The target was a DUF4440 domain-containing protein from Bacteroidota.

Target sequence: MKNFISKIALWSVAIFFFSSASFAQGERELRIEIEKLNSEMSKAMLSGDMEKSLSFYTKDVVSLPNYEPMLNGIEAIKKSNEEMRKAGWKVVEFNPTTLSIMSCGEMITEIGKFEIAFSMEGIKTPIRDTGKYLTIWQKQKDGTLKIKIETWNTDKYPASEEKE

Starting binder: MKIRELPGRILVEIDDPDVTAKDNLKAYQEMLASGEIDPDTPVIFYNTATGKAHEFFLDEEGDIELRILFPPAIEKLE

A model of the two together, with the target as the first chain:
């Protein structure tokens, strides 16, 4: 009786431990993939490659930008990016940092922080911002990840006048 | 386009969604070049059609700098 119960308990522990190790390994692999995608997205933004920058999104993405109206669909994001470029803005620094991920089915939630800088020809100092973001990645049928929902907001109050 | 003098700065109000930050920078540069403004006077361009506000000024070296402003901050300047 005692030996039989001990054998069952050991087997149950082994099953639990194996399942926990597989789950932790799977999340680590997802984090590495997401960090790689963020790095590729940063490079595309810095080089001004609009087509590549848009390639990270699903067709039906929803973007919730800081201090701007909601953008529904990839064409709205494209138009917003084109308007920024026409307004004279260029991204000169973008450093996303993944803090955590959580997977549930085909969706992976990423929480991170970002540093970004924008420039305009004729302005000496780039405008810098820092903040945090939430990105929901969706696993595609081919196994790749694309952004389904994104939102971000600044950590800082707007600049105030400090000159006399 | 309306131009108002505020304490220590100039406010240019614009109500045209097609006017961009780049257009406002060009206008500021033209104001400086014409002598129309004192170089030490900051100029705020507030586009009421877009809700965007940009303040241009010169640093100690005479280079152009920019601040992004929000409408409540503009109202407090009056």
């Amino acid at each position: 009786m005692k030996n039989f119960i001990s054998k069952i308990a050991l087997w149950s522990v082994a099953i639990f431990f194996f399942s926990s190790a597989s789950f932790a390994q799977g999340e680590r692999e997802l984090r590495i993939e997401i960090e790689k995608l963020n790095s590729e997205m940063s490079k595309a933004m810095l080089s001004g490659d609009m087509e590549k920058s848009l390639s990270f999104y699903t067709k039906d993405v929803v973007s919730l930008p800081n201090y701007e109206p909601m953008l529904n669909g990839i064409e709205a994001i494209k138009k917003s990016n084109e308007e920024m470029r026409k307004a004279g803005w260029k991204v000169v620094e973008f450093n996303p940092t993944t803090l955590s991920i959580m997977s549930c089915g085909e969706m992976i939630t990423e929480i991170g922080k970002f540093e970004i800088a924008f420039s305009m020809e004729g302005i000496k100092t780039p405008i810098r911002d820092t903040g945090k973001y939430l990105t929901i990645w969706q696993k595609q049928k081919d196994g790749t990840l694309k952004i389904k929902i994104e939102t971000w907001n600044t950590d800082k109050y707007p600049a105030s006048e400090e000159k006399e | 386009m309306k131009i108002r003098e505020l304490p220590g700065r100039i406010l240019v109000e614009i109500d045209d969604p097609d006017v961009t930050a780049k257009d406002n920078l060009k206008a500021y540069q033209e104001m400086l070049a014409s002598g129309e403004i004192d170089p030490d006077t900051p100029v705020i361009f507030y586009n009421t059609a877009t809700g965007k506000a940009h303040e241009f000024f010169l640093d100690e070296e005479g280079d152009i700098e920019l601040r992004i402003l929000f409408p409540p901050a503009i109202e407090k300047l009056e």

Every structure and outcome here came from computational prediction, and no binding was measured in the laboratory.

## Round 1: position 64

We began with I64H, in the binder's fifth strand, and it came out ahead in the prediction. Ile64 had rested against the target's Ile123 and made a backbone-to-backbone hydrogen bond with its Lys124. Histidine kept the bond but gave up the hydrophobic contact, so the contacts did not explain the gain. Perhaps this spot suited a more polar side chain. This design became the reference, our running best.

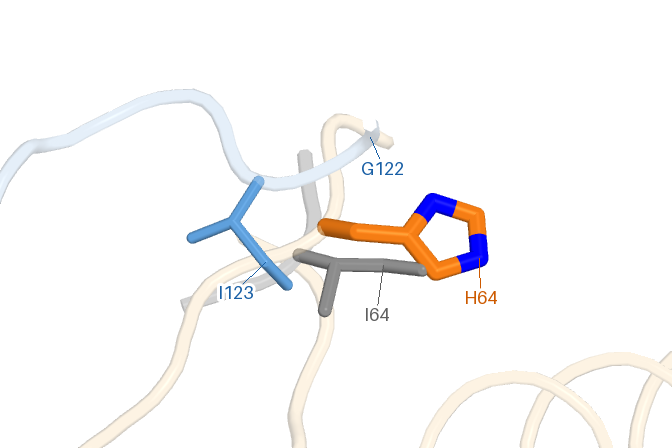
I64H beside target Gly122 and Ile123, with the old side chain in gray, the new one in orange and target residues in blue. Here and below, any dashes link polar atoms that lie close in one sampled model; the discussion ignores those that don't recur across predictions.

## Round 2: position 72

P72R, in the binder's second helix, left predicted binding about the same. Neither proline nor arginine held a lasting contact with the target. Elsewhere, binder Leu25 picked up a contact with target Gly122, to no evident benefit, and we kept the reference.

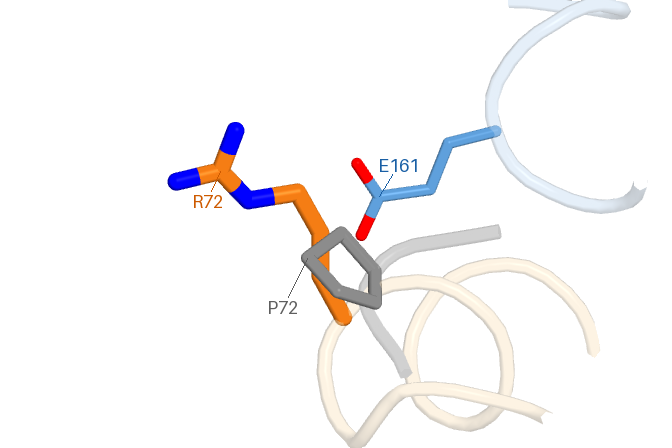
P72R, shown with target Glu161.

## Round 3: positions 25 and 69

With L25M in the first helix and L69E in a loop, predicted binding was far weaker. Met25 lay against the target's Met120 and Ile123, just as leucine had. Glu69 only grazed target Ala159, whereas Leu69 had had no regular partner. Methionine may have fitted less well, or the new negative charge may have been unwelcome near the target's acidic tail. We could not separate the two, and both were dropped.

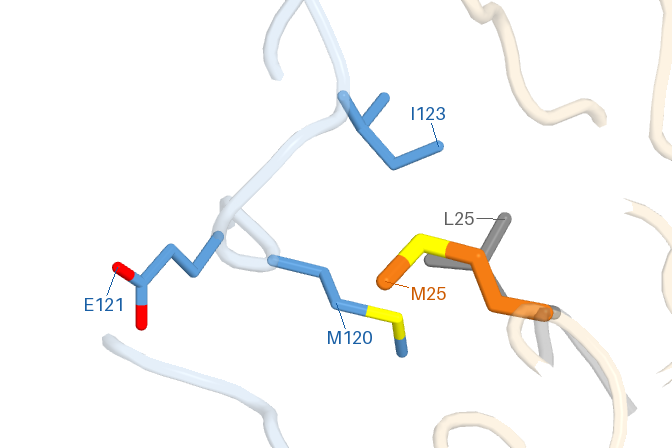
L25M among target Met120, Glu121 and Ile123.

## Round 4: position 20

The loop mutation T20L made no real difference to the prediction. Threonine had touched the target's Ala87, and the longer leucine reached Lys86 as well. Binder Lys22 also gained a hydrogen bond to the backbone of target Lys86 and settled against Ala87. A fuller set of contacts was not enough, and the reference stood.

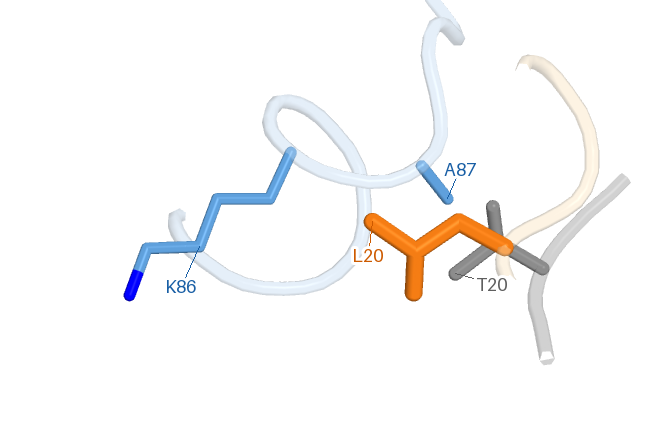
T20L next to target Lys86 and Ala87.

## Round 5: positions 65 and 70

E65W in the fifth strand, paired with F70W in a loop, came out far behind in the prediction. Glu65 had hydrogen-bonded to the target's Thr125, including its backbone. Tryptophan still lay against target Lys124 and Thr125 but made none of those bonds. At position 70, a faint contact with target Pro158 gave way to one with Tyr157. The lost hydrogen bonds were a plausible cause, though the added bulk at 70 could have contributed. We kept neither mutation.

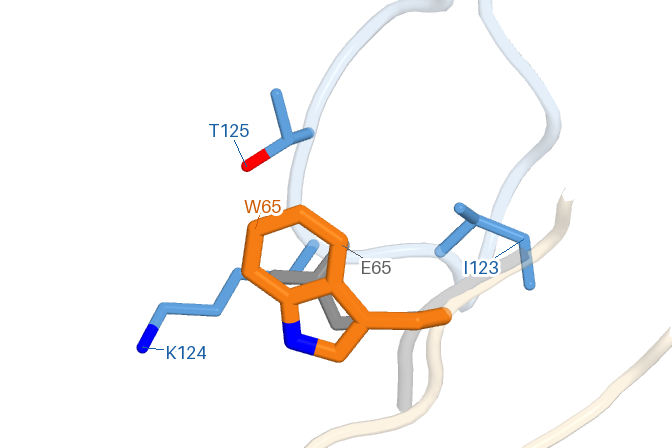
E65W with target Ile123, Lys124 and Thr125.

## Round 6: position 64

H64Q finished roughly level with the reference in predicted binding. Glutamine preserved the backbone hydrogen bond with target Lys124 and added a bond to the backbone of target Gly122. An exposed hydrogen bond often just replaces one to water, which may be why it earned nothing. Histidine stayed.

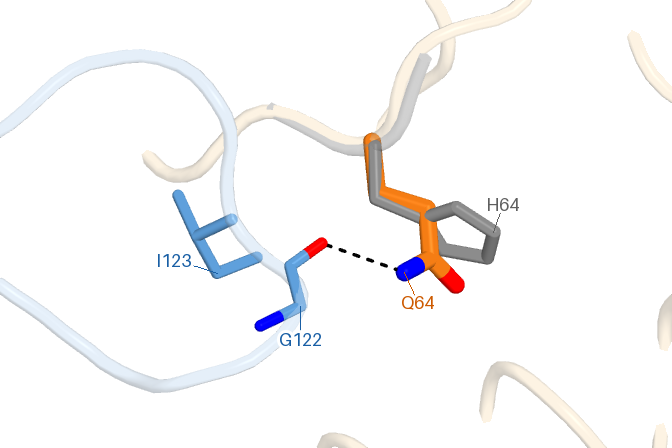
H64Q alongside target Gly122 and Ile123.

## Round 7: position 69

For the loop mutation L69R, the prediction hardly moved. Where leucine had lacked a consistent partner, arginine formed a salt bridge with the target's Glu162. Binder Ala21 and Leu25 also gained contacts with target Met120 and Gly122, respectively. The acidic tail seemed to tolerate a positive charge without rewarding it, so we retained leucine.

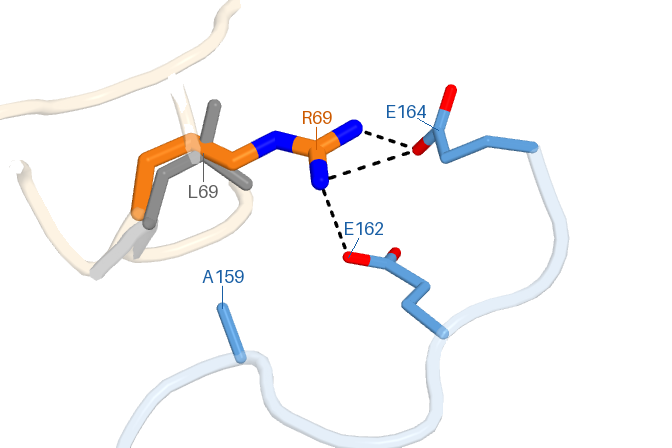
L69R with target Ala159, Glu162 and Glu164.

## Round 8: positions 20 and 54

Together, T20V in a loop and H54Y in the fourth strand made predicted binding stronger. Valine sat against target Ala87 as threonine had, and tyrosine took over histidine's contact with target Trp89. Binder Lys22 gained a contact with target Ala87 and a hydrogen bond to the backbone of Lys86, but it had done so in round 4 without benefit. A larger aromatic ring might have suited Trp89, or valine's extra methyl group might have suited Ala87. Neither mutation was tested alone, and both entered the new reference.

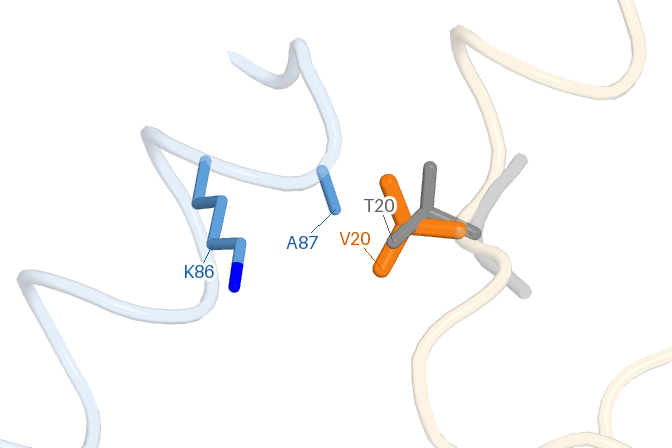
T20V beside target Lys86 and Ala87.

## Round 9: position 18

D18E, in a binder loop, was expected neither to help nor to hurt. It lengthened the side chain by one carbon and kept the charge, but neither acid engaged the target in a sustained way. The reference was unchanged.

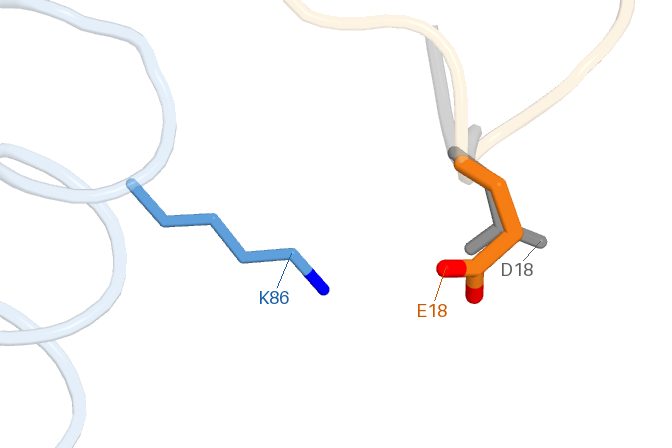
D18E, shown with target Lys86.

## Round 10: position 66

L66A, in the fifth strand, came out behind in the prediction. Leucine had spanned a hydrophobic patch made of the target's Trp89, Ile123 and Ile127, while alanine reached only Ile123. Binder Ile68 now touched target Trp89, and binder Ala21 touched target Ala87, but these did not compensate. The patch apparently needed a side chain large enough to cover it, and leucine remained.

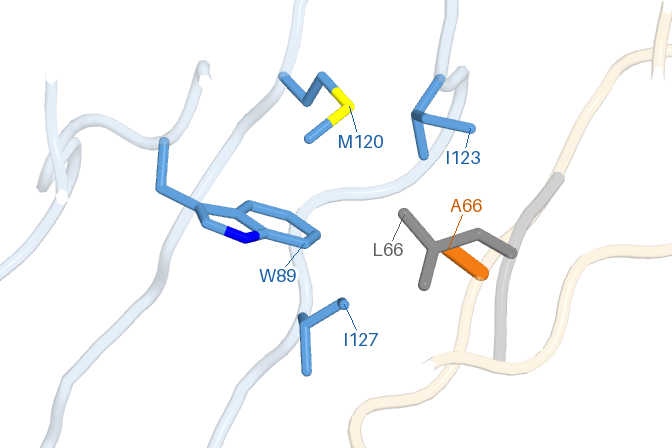
L66A amid target Trp89, Met120, Ile123 and Ile127.

## Round 11: positions 27 and 72

Combining A27M in the first helix with P72R in the second gave essentially unchanged predicted binding. Position 27 stayed clear of the target with either side chain, and Arg72 merely brushed target Glu161, where proline had made no stable contact. Both positions seemed peripheral, and neither mutation was carried forward.

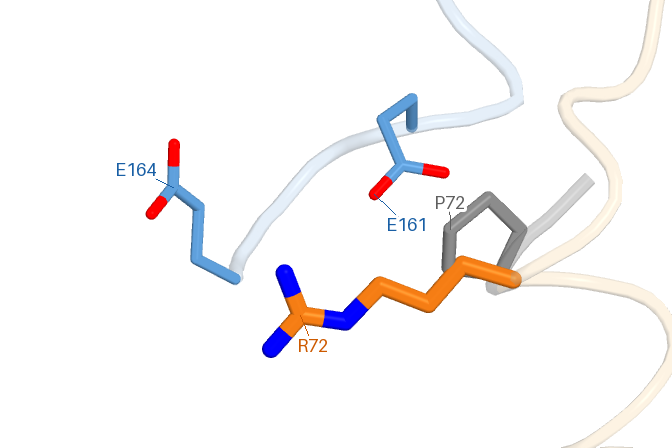
P72R with target Glu161 and Glu164.

## Round 12: position 64

The prediction for H64S was on a par with the reference. Serine maintained the backbone hydrogen bond to target Lys124, and binder Leu25 gained a contact with target Gly122. Histidine, glutamine and serine had now fared alike, suggesting that the gain in round 1 came from replacing isoleucine with something polar, more than from histidine's ring. We stayed with histidine.

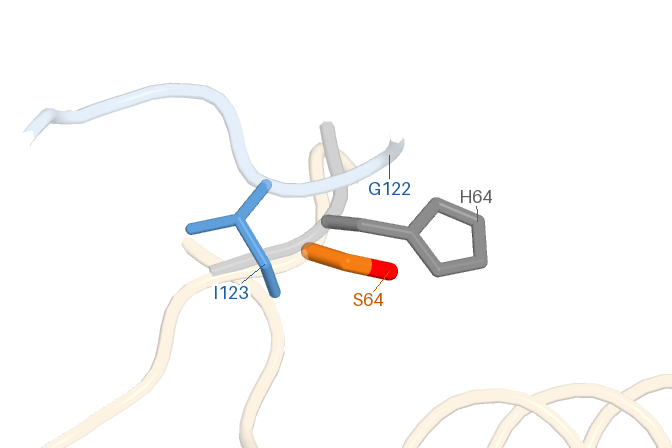
H64S near target Gly122 and Ile123.

## Round 13: position 73

A73D, in the second helix, had no appreciable effect on predicted binding. Alanine had leaned on the target's Ser160, whereas aspartate only skimmed Ala159. That small contact at the edge of the interface appeared dispensable, and the reference held.

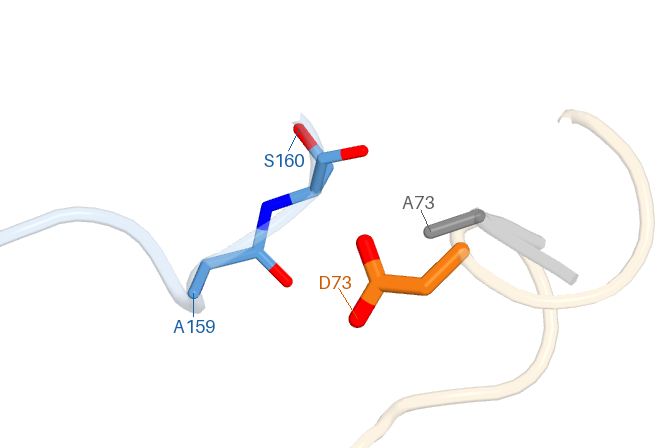
A73D beside target Ala159 and Ser160.

## Round 14: positions 63 and 68

Predicted binding was weaker with D63Q and I68L, both in the fifth strand. Asp63 had formed a salt bridge with the target's Lys124, and neutral glutamine kept the contact without the charge pairing. Leu68 retained isoleucine's contact with target Ile127 and added Trp89. The missing salt bridge was the more obvious suspect, although the altered shape at 68 could not be cleared. Both mutations were set aside.

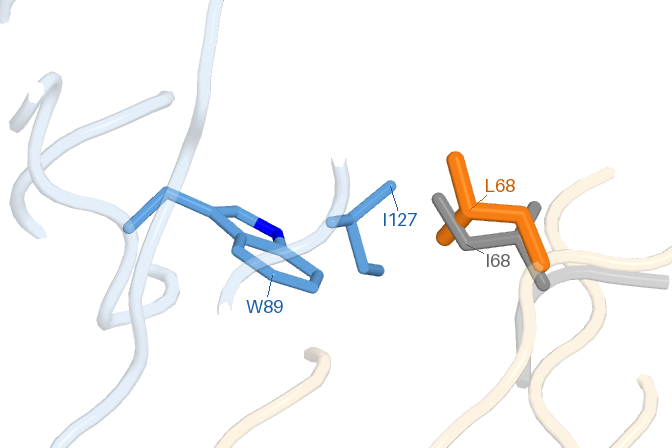
I68L with target Trp89 and Ile127.

## Round 15: positions 59 and 63

The pair D59E and D63E, in the fourth and fifth strands, was expected to hurt binding. Both aspartates had made salt bridges with target Lys124. Glu59 lost touch with the target, Glu63 lay against the lysine without a bridge, and the unchanged binder Glu61 lost its bridge too. Since the charges were the same, the acidic cluster probably depended on precise geometry. We kept the aspartates, without knowing which mattered more.

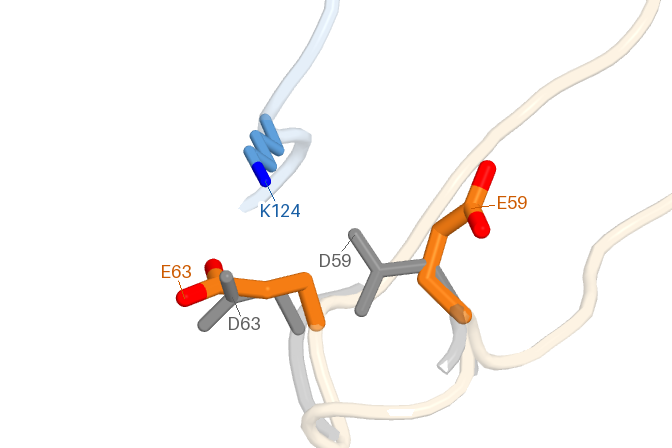
D63E and D59E around target Lys124.

## Round 16: position 25

L25I, in the first helix, fell behind the reference in the prediction. Isoleucine met the same target residues as leucine, Met120 and Ile123, so a change of partners could not account for the loss. Isoleucine branches closer to the backbone, which may have spoiled the fit or strained the helix. A preference for leucine's shape would also agree with round 3, and leucine stayed.

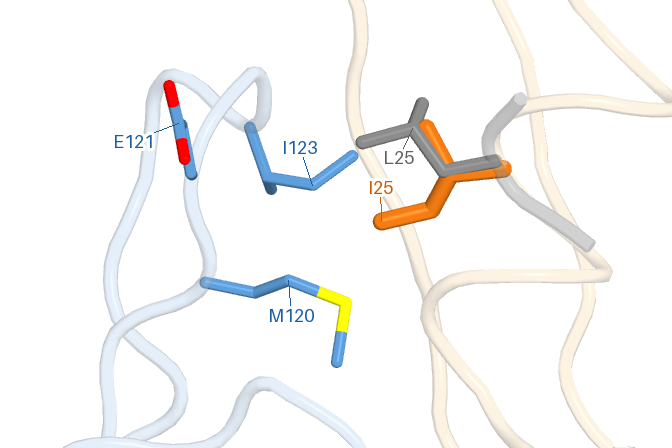
L25I with target Met120, Glu121 and Ile123.

## Round 17: position 65

E65D, in the fifth strand, weakened predicted binding. Glutamate had lain along the target's Lys124 and Thr125 and hydrogen-bonded to the latter. Aspartate, one carbon shorter, lost those bonds and made only glancing contact with target Ile123 and Thr125. Together with round 5, this suggested that the position needed both reach and a suitably placed hydrogen-bond acceptor. Glutamate was retained.

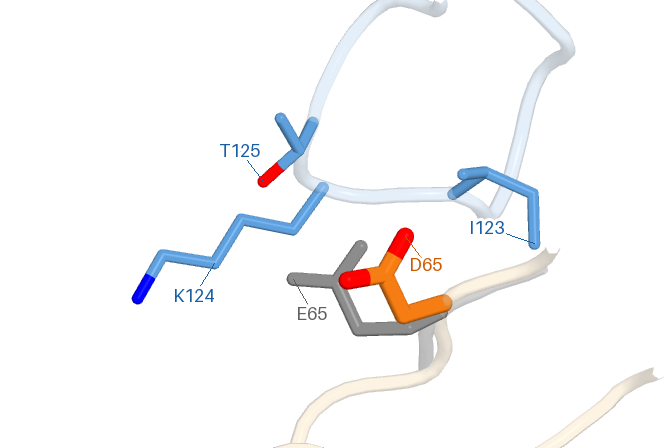
E65D next to target Ile123, Lys124 and Thr125.

## The design and the target's preferences

The best design overall was the reference from round 8, carrying I64H, T20V and H54Y. It came out far ahead of the start in the prediction, with a confidently modelled interface.

Final binder: MKIRELPGRILVEIDDPDVVAKDNLKAYQEMLASGEIDPDTPVIFYNTATGKAYEFFLDEEGDHELRILFPPAIEKLE

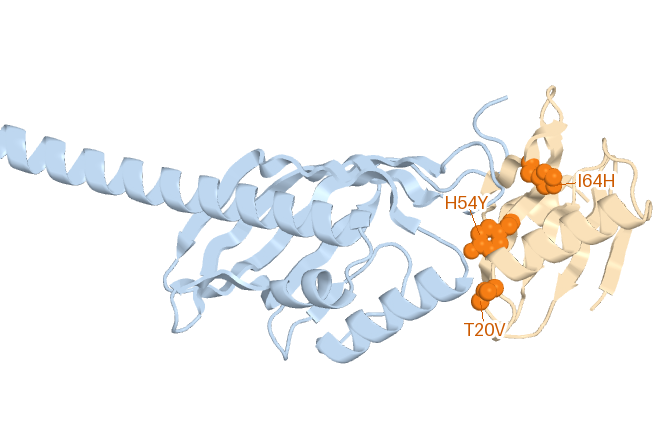
The whole final complex, with the target in pale blue, the binder in pale orange and side chains that differ from the start as orange spheres.

The predictions favored hydrophobic cover over the target's Trp89, Met120, Ile123 and Ile127, with leucine at binder positions 25 and 66. Binder Ala21, Tyr54, Phe56 and Ile68 completed that cover, and Tyr54 and Val20 were supported only as a pair. Binder Lys22 held the target's backbone at Lys86 and Ala87, and binder Lys52 paired with target Glu68, though neither lysine was varied.

Around the target's Lys124 and Thr125, the predictions favored exact polar geometry: binder Asp59, Glu61 and Asp63 clustered on the lysine, and Glu65 reached the threonine. Position 64 bonded through its backbone and accepted each polar side chain tried.

The changes to avoid, by these predictions, were shrinking binder Leu66, reshaping Leu25, shortening Glu65 and, less certainly, replacing it with a bulky ring or disturbing the acidic cluster. Mutations at binder positions 18, 27, 72 and 73 offered little, as did a salt bridge to the target's tail. Above all, this target's modelled interface favored side chains of the right length and shape, and even conservative swaps could cost predicted binding.